Client: What surface of the target does this nanobody cover?

Consultant: A mostly helical patch, with adjoining loops, on a bacterial protein described as a putative arylsulfate sulfotransferase-like protein. Acidic side chains lie beside a more hydrophobic stretch. Every structure and outcome here is a computed prediction, not an assay result.

Client: The target sequence is: MRKHSVKIAGHQTSITLEDEFWAALQSIARTRAQTINDLVTEIDEGRGDHNLSSALRVFVLKTIQGNAQ

The starting nanobody, numbered sequentially along its chain rather than by an antibody scheme, is: QVQLQESGGGLVQPGSSLRLSCAASGFGFENYSMHWVRQAPGKGPEWVSIISSDGRLTNYATSVKGRFSISRDNPSKTLYLQMNSLRPEDSAVYYCARLVIDLFGPPVRIRFPYRGQGTQVTVSS

Structure prediction before any mutation:
């Protein structure tokens, strides 16, 4: 599990994710024609009270299961 | 306060072209992917296209791929949609939008809480 630097809506921050989840996020961003920062920004705005790293893992899971459309 | 204002719609014949514009203000436009969404009467919203925050990456719904082209000009905070070879089924109100991904409902939903009033495109003989 490693820290990754991201820019969310113009603000630098970091997230901690397992390498497998980070790689999956990068792949999903490419498929969606987004930068990873842009994708994380869209997820961050909709996460409510959930921790950002947890929201990102859930997004990856639901996308792989074909539930995130 | 986020403001988006669409323009450039009209009544045109099939096969025509139109260029839509969207003026953005009240947020850091250059930090967000931007989207076009359309809604025909009595139907739910349909995603049309995306452009990345830096303008380098684009994608389209299969129904418009090869006919529509999205672009942006970050200094002027403006988003565009060039629509070529218009068909009657392209008739809708077109919105420019910032997306939110809603992970925690029963199905994952993509929502468009930030959009303008829309611009009407009507394609008919």
């Amino acid at each position: 599990m490693r820290k990754h630097s991201v820019k969310i809506a113009g603000h630098q921050t970091s997230i901690t994710l397992e390498d497998e989840f980070w790689a999956a996020l990068q792949s999903i961003a490419r498929t969606r024609a987004q930068t990873i920062n842009d994708l994380v920004t869209e997820i961050d705005e909709g996460r409510g009270d959930h921790n950002l790293s947890s929201a990102l893992r859930v997004f990856v899971l639901k996308t792989i299961q074909g539930n995130a459309q | 306060q986020v403001q988006l204002q669409e323009s450039g719609g009209g009544l045109v014949q099939p096969g025509s072209s139109l260029r839509l514009s969207c003026a953005a203000s009240g947020f850091g436009f250059e930090n967000y992917s931007m989207h076009w969404v359309r809604q025909a009467p009595g139907k739910g919203p349909e995603w049309v296209s995306i452009i990345s925050s830096d303008g380098r990456l684009t994608n389209y719904a299969t129904s418009v791929k090869g006919r529509f082209s999205i672009s942006r000009d970050n200094p002027s905070k403006t988003l565009y949609l060039q629509m070529n070879s218009l068909r009657p089924e392209d008739s809708a109100v077109y919105y420019c939008a910032r997306l939110v991904i809603d992970l925690f409902g029963p199905p994952v939903r993509i929502r468009f809480p930030y959009r303008g009033q829309g611009t009407q495109v009507t394609v008919s003989s």

Binder S52, in CDR2, only grazes target A33, Q34, T35 and D38. Does S52→M make the binder stick better?

Consultant: No, predicted binding is far worse than for the parent sequence, meaning the best design so far. The variant has no reliable bound arrangement, so its contacts are unknown. Methionine may be too large for the space. S52 stays.

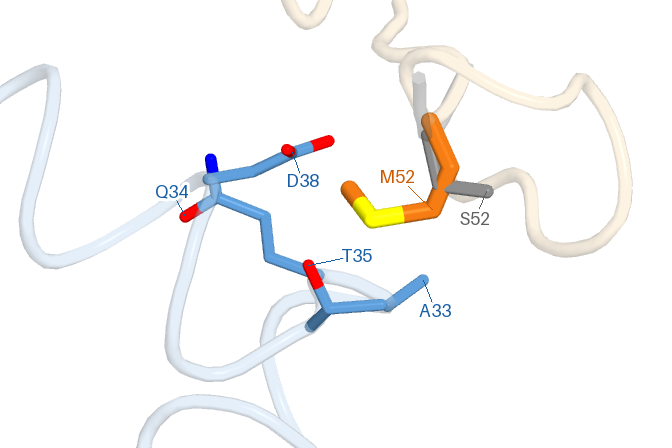
S52→M near target A33, Q34, T35 and D38, with the old side chain gray, the new one orange and target residues blue. Only one of the repeated predictions is pictured each time, with dashes for its possible hydrogen bonds; the text follows the consensus of the predictions, so the two can differ.

Client: Binder S33, in CDR1, hydrogen-bonds to target Q34 and D38. Does the S33→N variant lose affinity?

Consultant: Yes, predicted affinity is lost, so serine stays. Asparagine bonds to target Q34 and E42 but only rests against D38, and binder I101 loses its backbone bond and packing with E42. The longer side chain seems to disturb a polar network that serine fits.

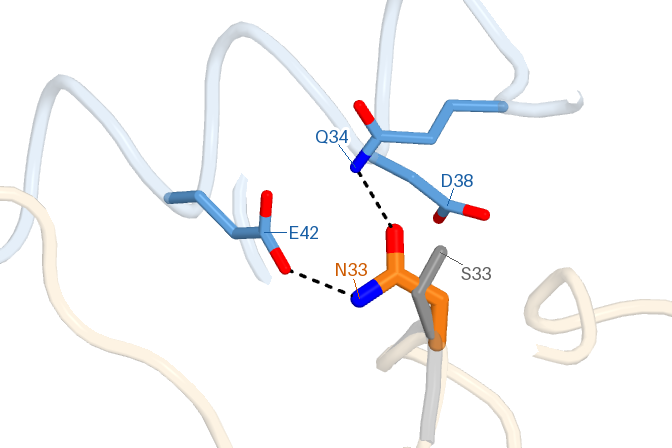
S33→N with target Q34, D38 and E42.

Client: Binder L57, in CDR2, lies against target A33 and Q34. Which direction does binding move with L57→I?

Consultant: Downward, in the prediction, and the replacement is dropped. Isoleucine keeps only target A33, and binder S33 loses its bond to Q34, although binder N59 and Y114 gain contacts. Branching close to the backbone may fit poorly here.

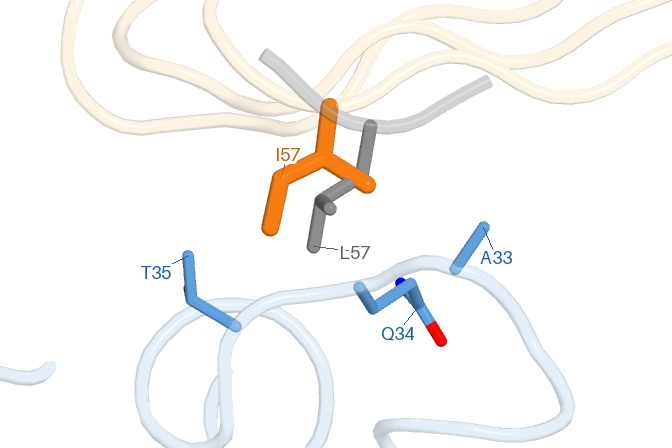
L57→I with target A33, Q34 and T35.

Client: With L57→Q, at that same leucine beside target A33 and Q34, would the binder hold on more firmly?

Consultant: Yes, more firmly as modelled, and Q57 joins the parent sequence. Glutamine also packs only against target A33, and binder L99 eases off target E42, so the contacts do not explain the gain. A flexible polar side chain may suit this edge better than either hydrophobic one.

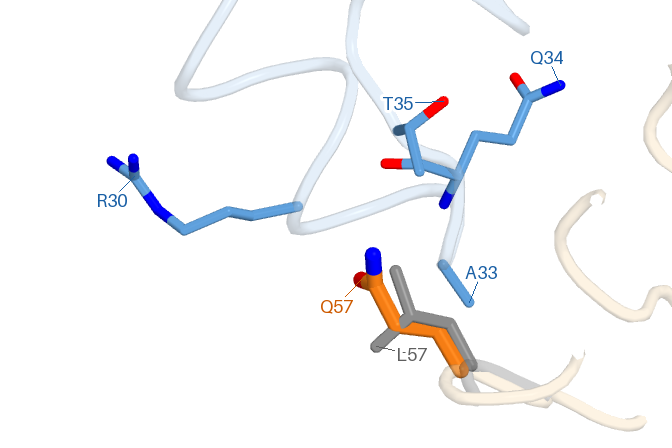
L57→Q with target R30, A33, Q34 and T35.

Client: Binder L103, in CDR3, sits against target A55 and F59, with its backbone bonded to K62. Does L103→F improve affinity?

Consultant: No, predicted affinity drops, and leucine is retained. The ring keeps target A55 and reaches I43, R47 and V58, but leaves F59; the backbone bond survives. It is probably too bulky to sit where leucine does, and touching more residues does not compensate.

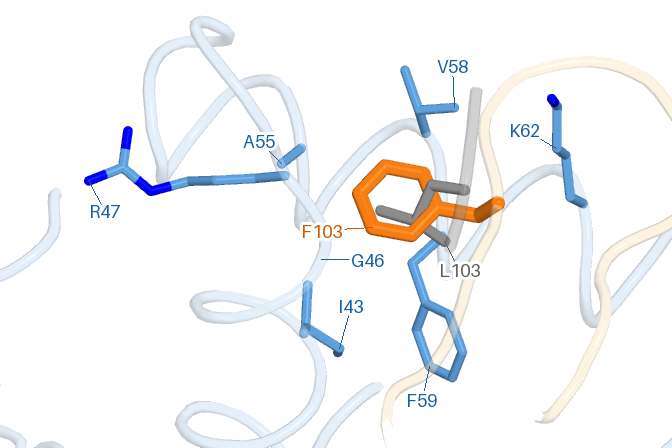
L103→F with target I43, R47, A55, V58, F59 and K62.

Client: Binder N31, in CDR1, rests on the target loop at A9 and G10. Does N31→P make the binder stick better?

Consultant: No, it makes computed binding worse, so N31 remains. Proline touches target A9 but not G10, while binder L99 regains contact with target E42. Its constrained backbone may keep CDR1 from following the target loop.

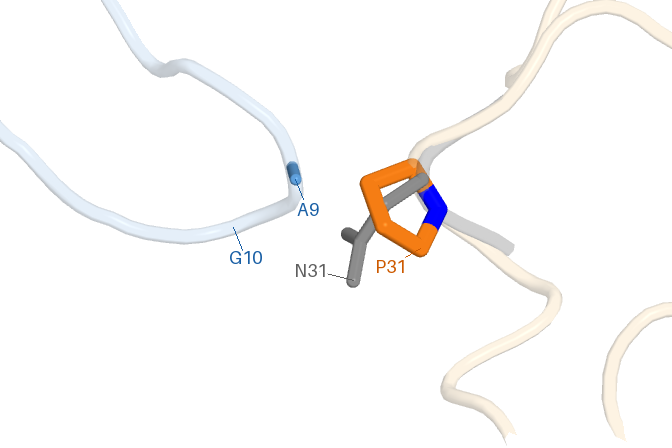
N31→P with target A9 and G10.

Client: Binder I101, in CDR3, contacts target E42, I43 and F59, and shares a backbone-to-backbone hydrogen bond with E42. Does I101→H lose affinity?

Consultant: No, predicted affinity is preserved, and the parent sequence is unchanged. Histidine keeps those contacts and adds a hydrogen bond to E42, while binder N31 loses target G10 and binder V108 loses target K62. The gain and losses may cancel.

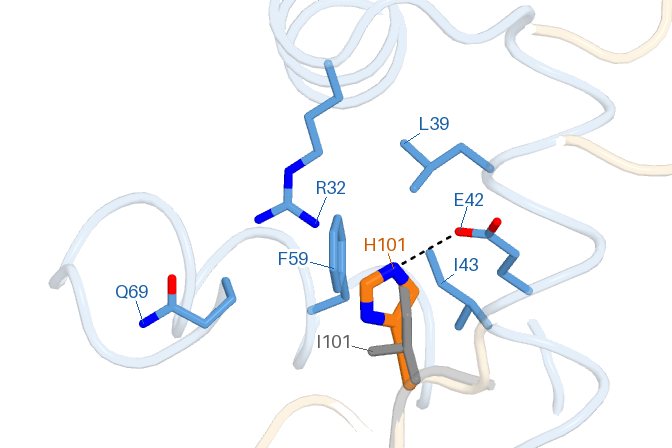
I101→H with target L39, E42, I43 and F59.

Client: Binder V108, also in CDR3, leans on target K62 and A68. Which way does binding move with V108→I?

Consultant: Nowhere; the prediction stays flat, and valine stays. Isoleucine touches target F59 and K62, and binder L99 again meets target E42. This looks like an even exchange of one small hydrophobic contact for another.

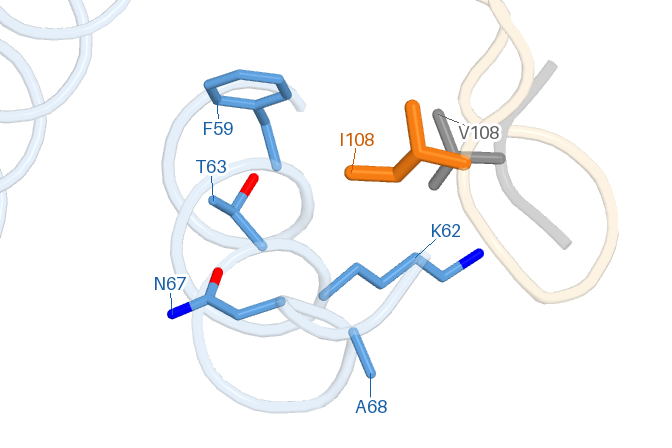
V108→I with target F59, K62, T63, N67 and A68.

Client: In the parent sequence, binder L99 of CDR3 only brushes target E42. Would L99→A hold the target more firmly?

Consultant: Yes, far more firmly by prediction, and A99 is carried forward. Alanine also hardly reaches E42. Elsewhere, binder S33 and S52 now pack against target Q34, and binder H35 loses its hydrogen bond to E42. The benefit seems indirect: removing bulk may let the neighbouring loops settle against the target.

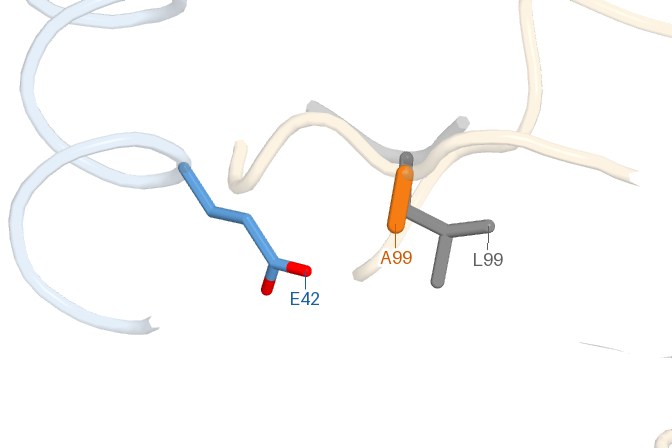
L99→A with target E42.

Client: Binder V108 now touches target F59, K62 and A68. Does V108→D make the binder stick better?

Consultant: No, modelled binding stays roughly where it was, so the replacement is not kept. Aspartate makes no lasting target contact, even with K62, and binder F104 loses target R47. Valine's packing apparently contributes little.

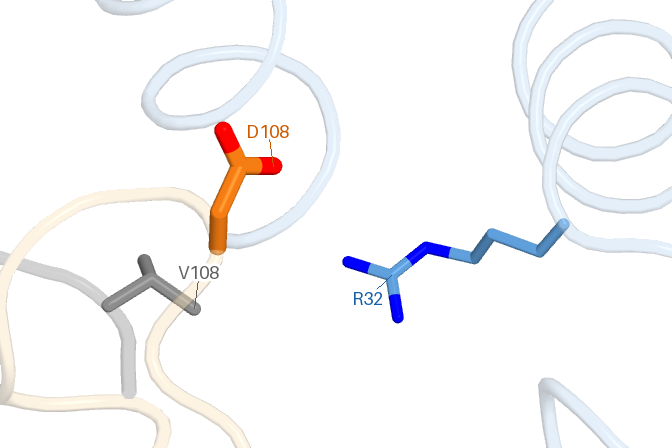
V108→D with target R32, the old binder laid onto the new pose.

Client: Binder S33 now both packs against and hydrogen-bonds to target Q34 and D38. Does S33→R strengthen binding?

Consultant: No, predicted binding is far worse, and serine stays. Arginine forms a salt bridge with target E42 and bonds to the backbone of target R32, but gives up both of serine's hydrogen bonds. Binder I50 also shifts from target Q34 to A33. Asparagine and arginine both lose the D38 bond, which suggests that a small side chain making it matters more than added charge pairing.

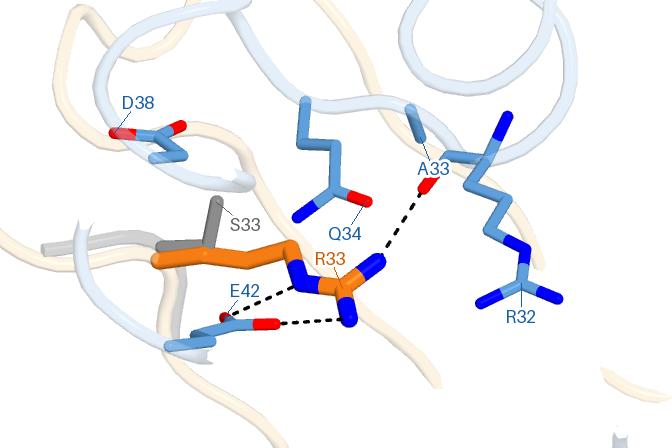
S33→R with target R32, A33, Q34, D38 and E42.

Client: Binder F104, in CDR3, lies against target R47 and H50. Does the F104→D variant lose affinity?

Consultant: No, computed affinity is preserved, though the parent sequence keeps F104. Aspartate leaves both partners and merely skims target K62. The ring's contacts are presumably worth less than its size suggests, or the nearby positive charges offset their loss.

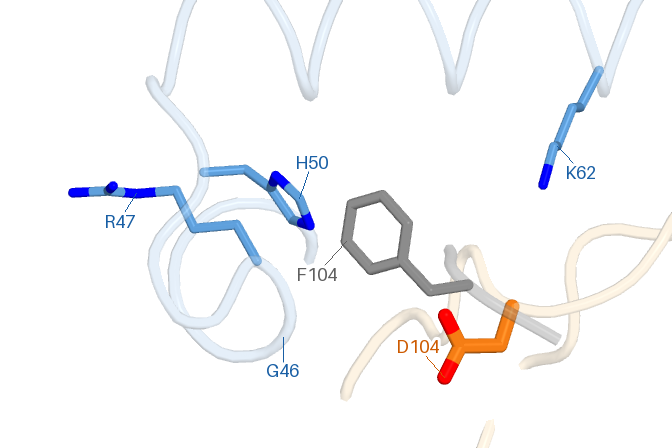
F104→D with target G46, R47, H50 and K62.

Client: Which direction does binding move with F104→Y, at the same ring against target R47 and H50?

Consultant: It stays flat in the prediction, so phenylalanine remains. Tyrosine keeps both contacts and adds a hydrogen bond to the backbone of target R47. That bond may do little more than replace one with water.

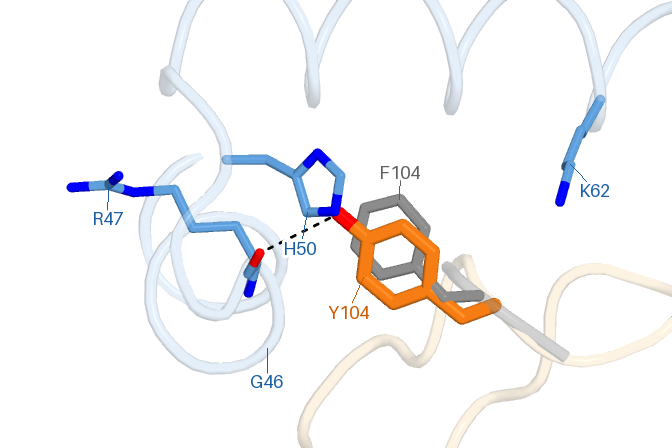
F104→Y with target G46, R47, H50 and K62.

Client: Would V108→W, replacing the binder valine against target F59, K62 and A68, give a firmer hold?

Consultant: No, the expected hold is about as firm as before, and valine stays. Tryptophan keeps those partners, packs against target N67 and bonds to its backbone, while binder L103 and F104 gain hydrophobic contacts. With isoleucine, aspartate and tryptophan all level, this side chain appears to matter little.

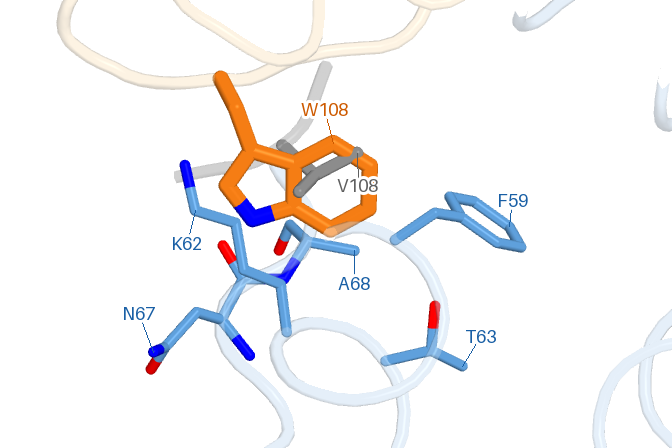
V108→W with target F59, K62, T63, N67 and A68.

Client: Binder L103 still meets target A55 and F59, with its backbone bonded to K62. Does L103→P improve affinity?

Consultant: Yes, predicted affinity improves, and P103 enters the parent sequence. Proline keeps the same contacts, while neighbouring binder F104 gains packing with target A55 and V58 and a backbone bond to K62. Proline may steady the loop in a shape that fits this helix, while staying compact enough to keep the F59 contact that phenylalanine loses.

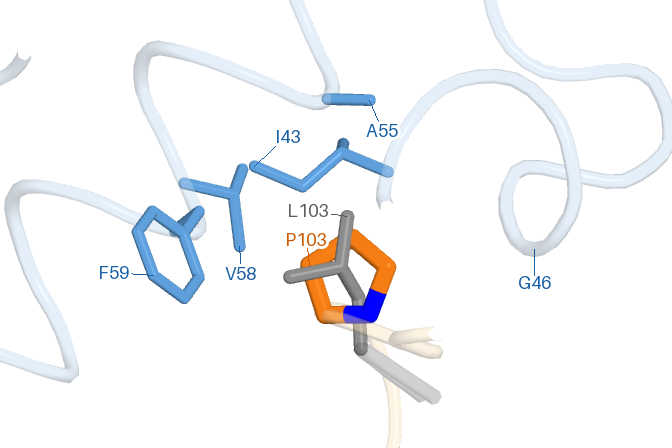
L103→P with target I43, G46, A55, V58 and F59.

Client: Binder D102, in CDR3, makes only glancing contact with target G46. Does D102→T make the binder stick better?

Consultant: No, predicted binding stays about where it was, and this step leaves the parent sequence alone. Threonine is just as marginal against G46, and binder F104 loses its backbone bond to target K62. Neither side chain seems to engage the target enough to matter.

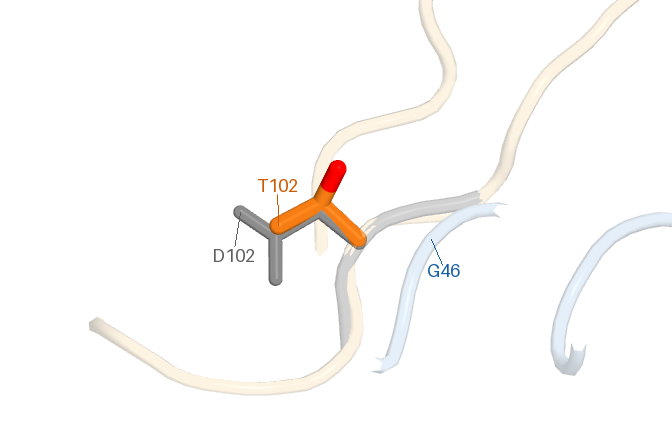
D102→T with target G46.

Client: Binder N31 still rests on target A9 and G10. Does the N31→D variant lose affinity?

Consultant: No, modelled affinity is preserved, and N31 is retained. Aspartate touches both target residues, as proline does not. Its shape resembles asparagine's, so fit probably counts for more than charge here.

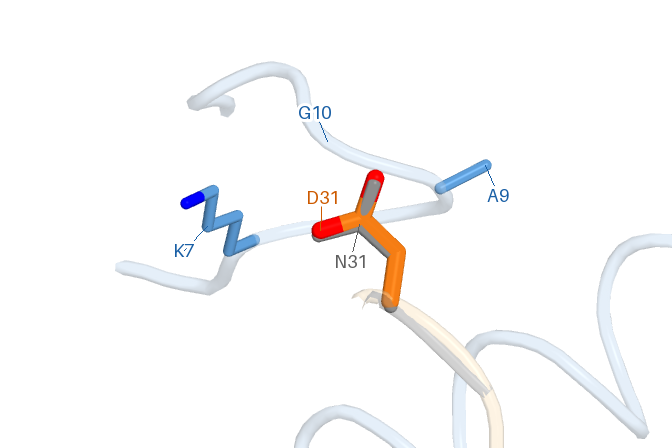
N31→D with target K7, A9 and G10.

Client: Where does that leave the ranking?

Consultant: The best design carries L57→Q/L99→A/L103→P. It is predicted to bind far better than the start, with a confidently modelled interface. Its sequence is: QVQLQESGGGLVQPGSSLRLSCAASGFGFENYSMHWVRQAPGKGPEWVSIISSDGRQTNYATSVKGRFSISRDNPSKTLYLQMNSLRPEDSAVYYCARAVIDPFGPPVRIRFPYRGQGTQVTVSS

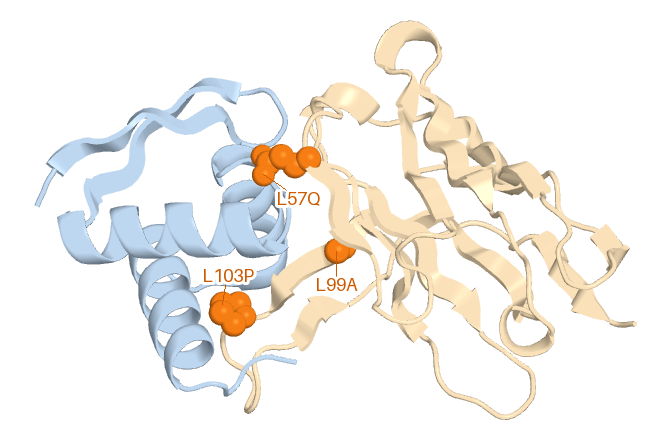
The whole final complex, with the target pale blue, the binder pale orange and the side chains of L57→Q/L99→A/L103→P as orange spheres.

Client: What does this target want from a binder?

Consultant: The predictions favor small polar side chains facing target Q34 and D38: binder S33 bonds to both, S53 bonds to D38, and S52 fits against Q34. Glutamine is preferred at binder 57, where it bonds to the Q34 backbone in the final model. In CDR3, binder R98 forms a salt bridge with target E45, though no step tests it, and I101 pairs with the backbone of target E42 while covering I43 and F59. Alanine is favored over leucine at binder 99, and compact proline at 103 against target A55 and F59.

Binder positions 102, 104 and 108 tolerate the replacements tried, as do 101 with histidine and 31 with aspartate, all without predicted gain. The predictions disfavor longer side chains at 33 and 52, proline at 31, isoleucine at 57 and phenylalanine at 103. On this surface they favor a close, uncrowded fit over bulk that merely adds contacts.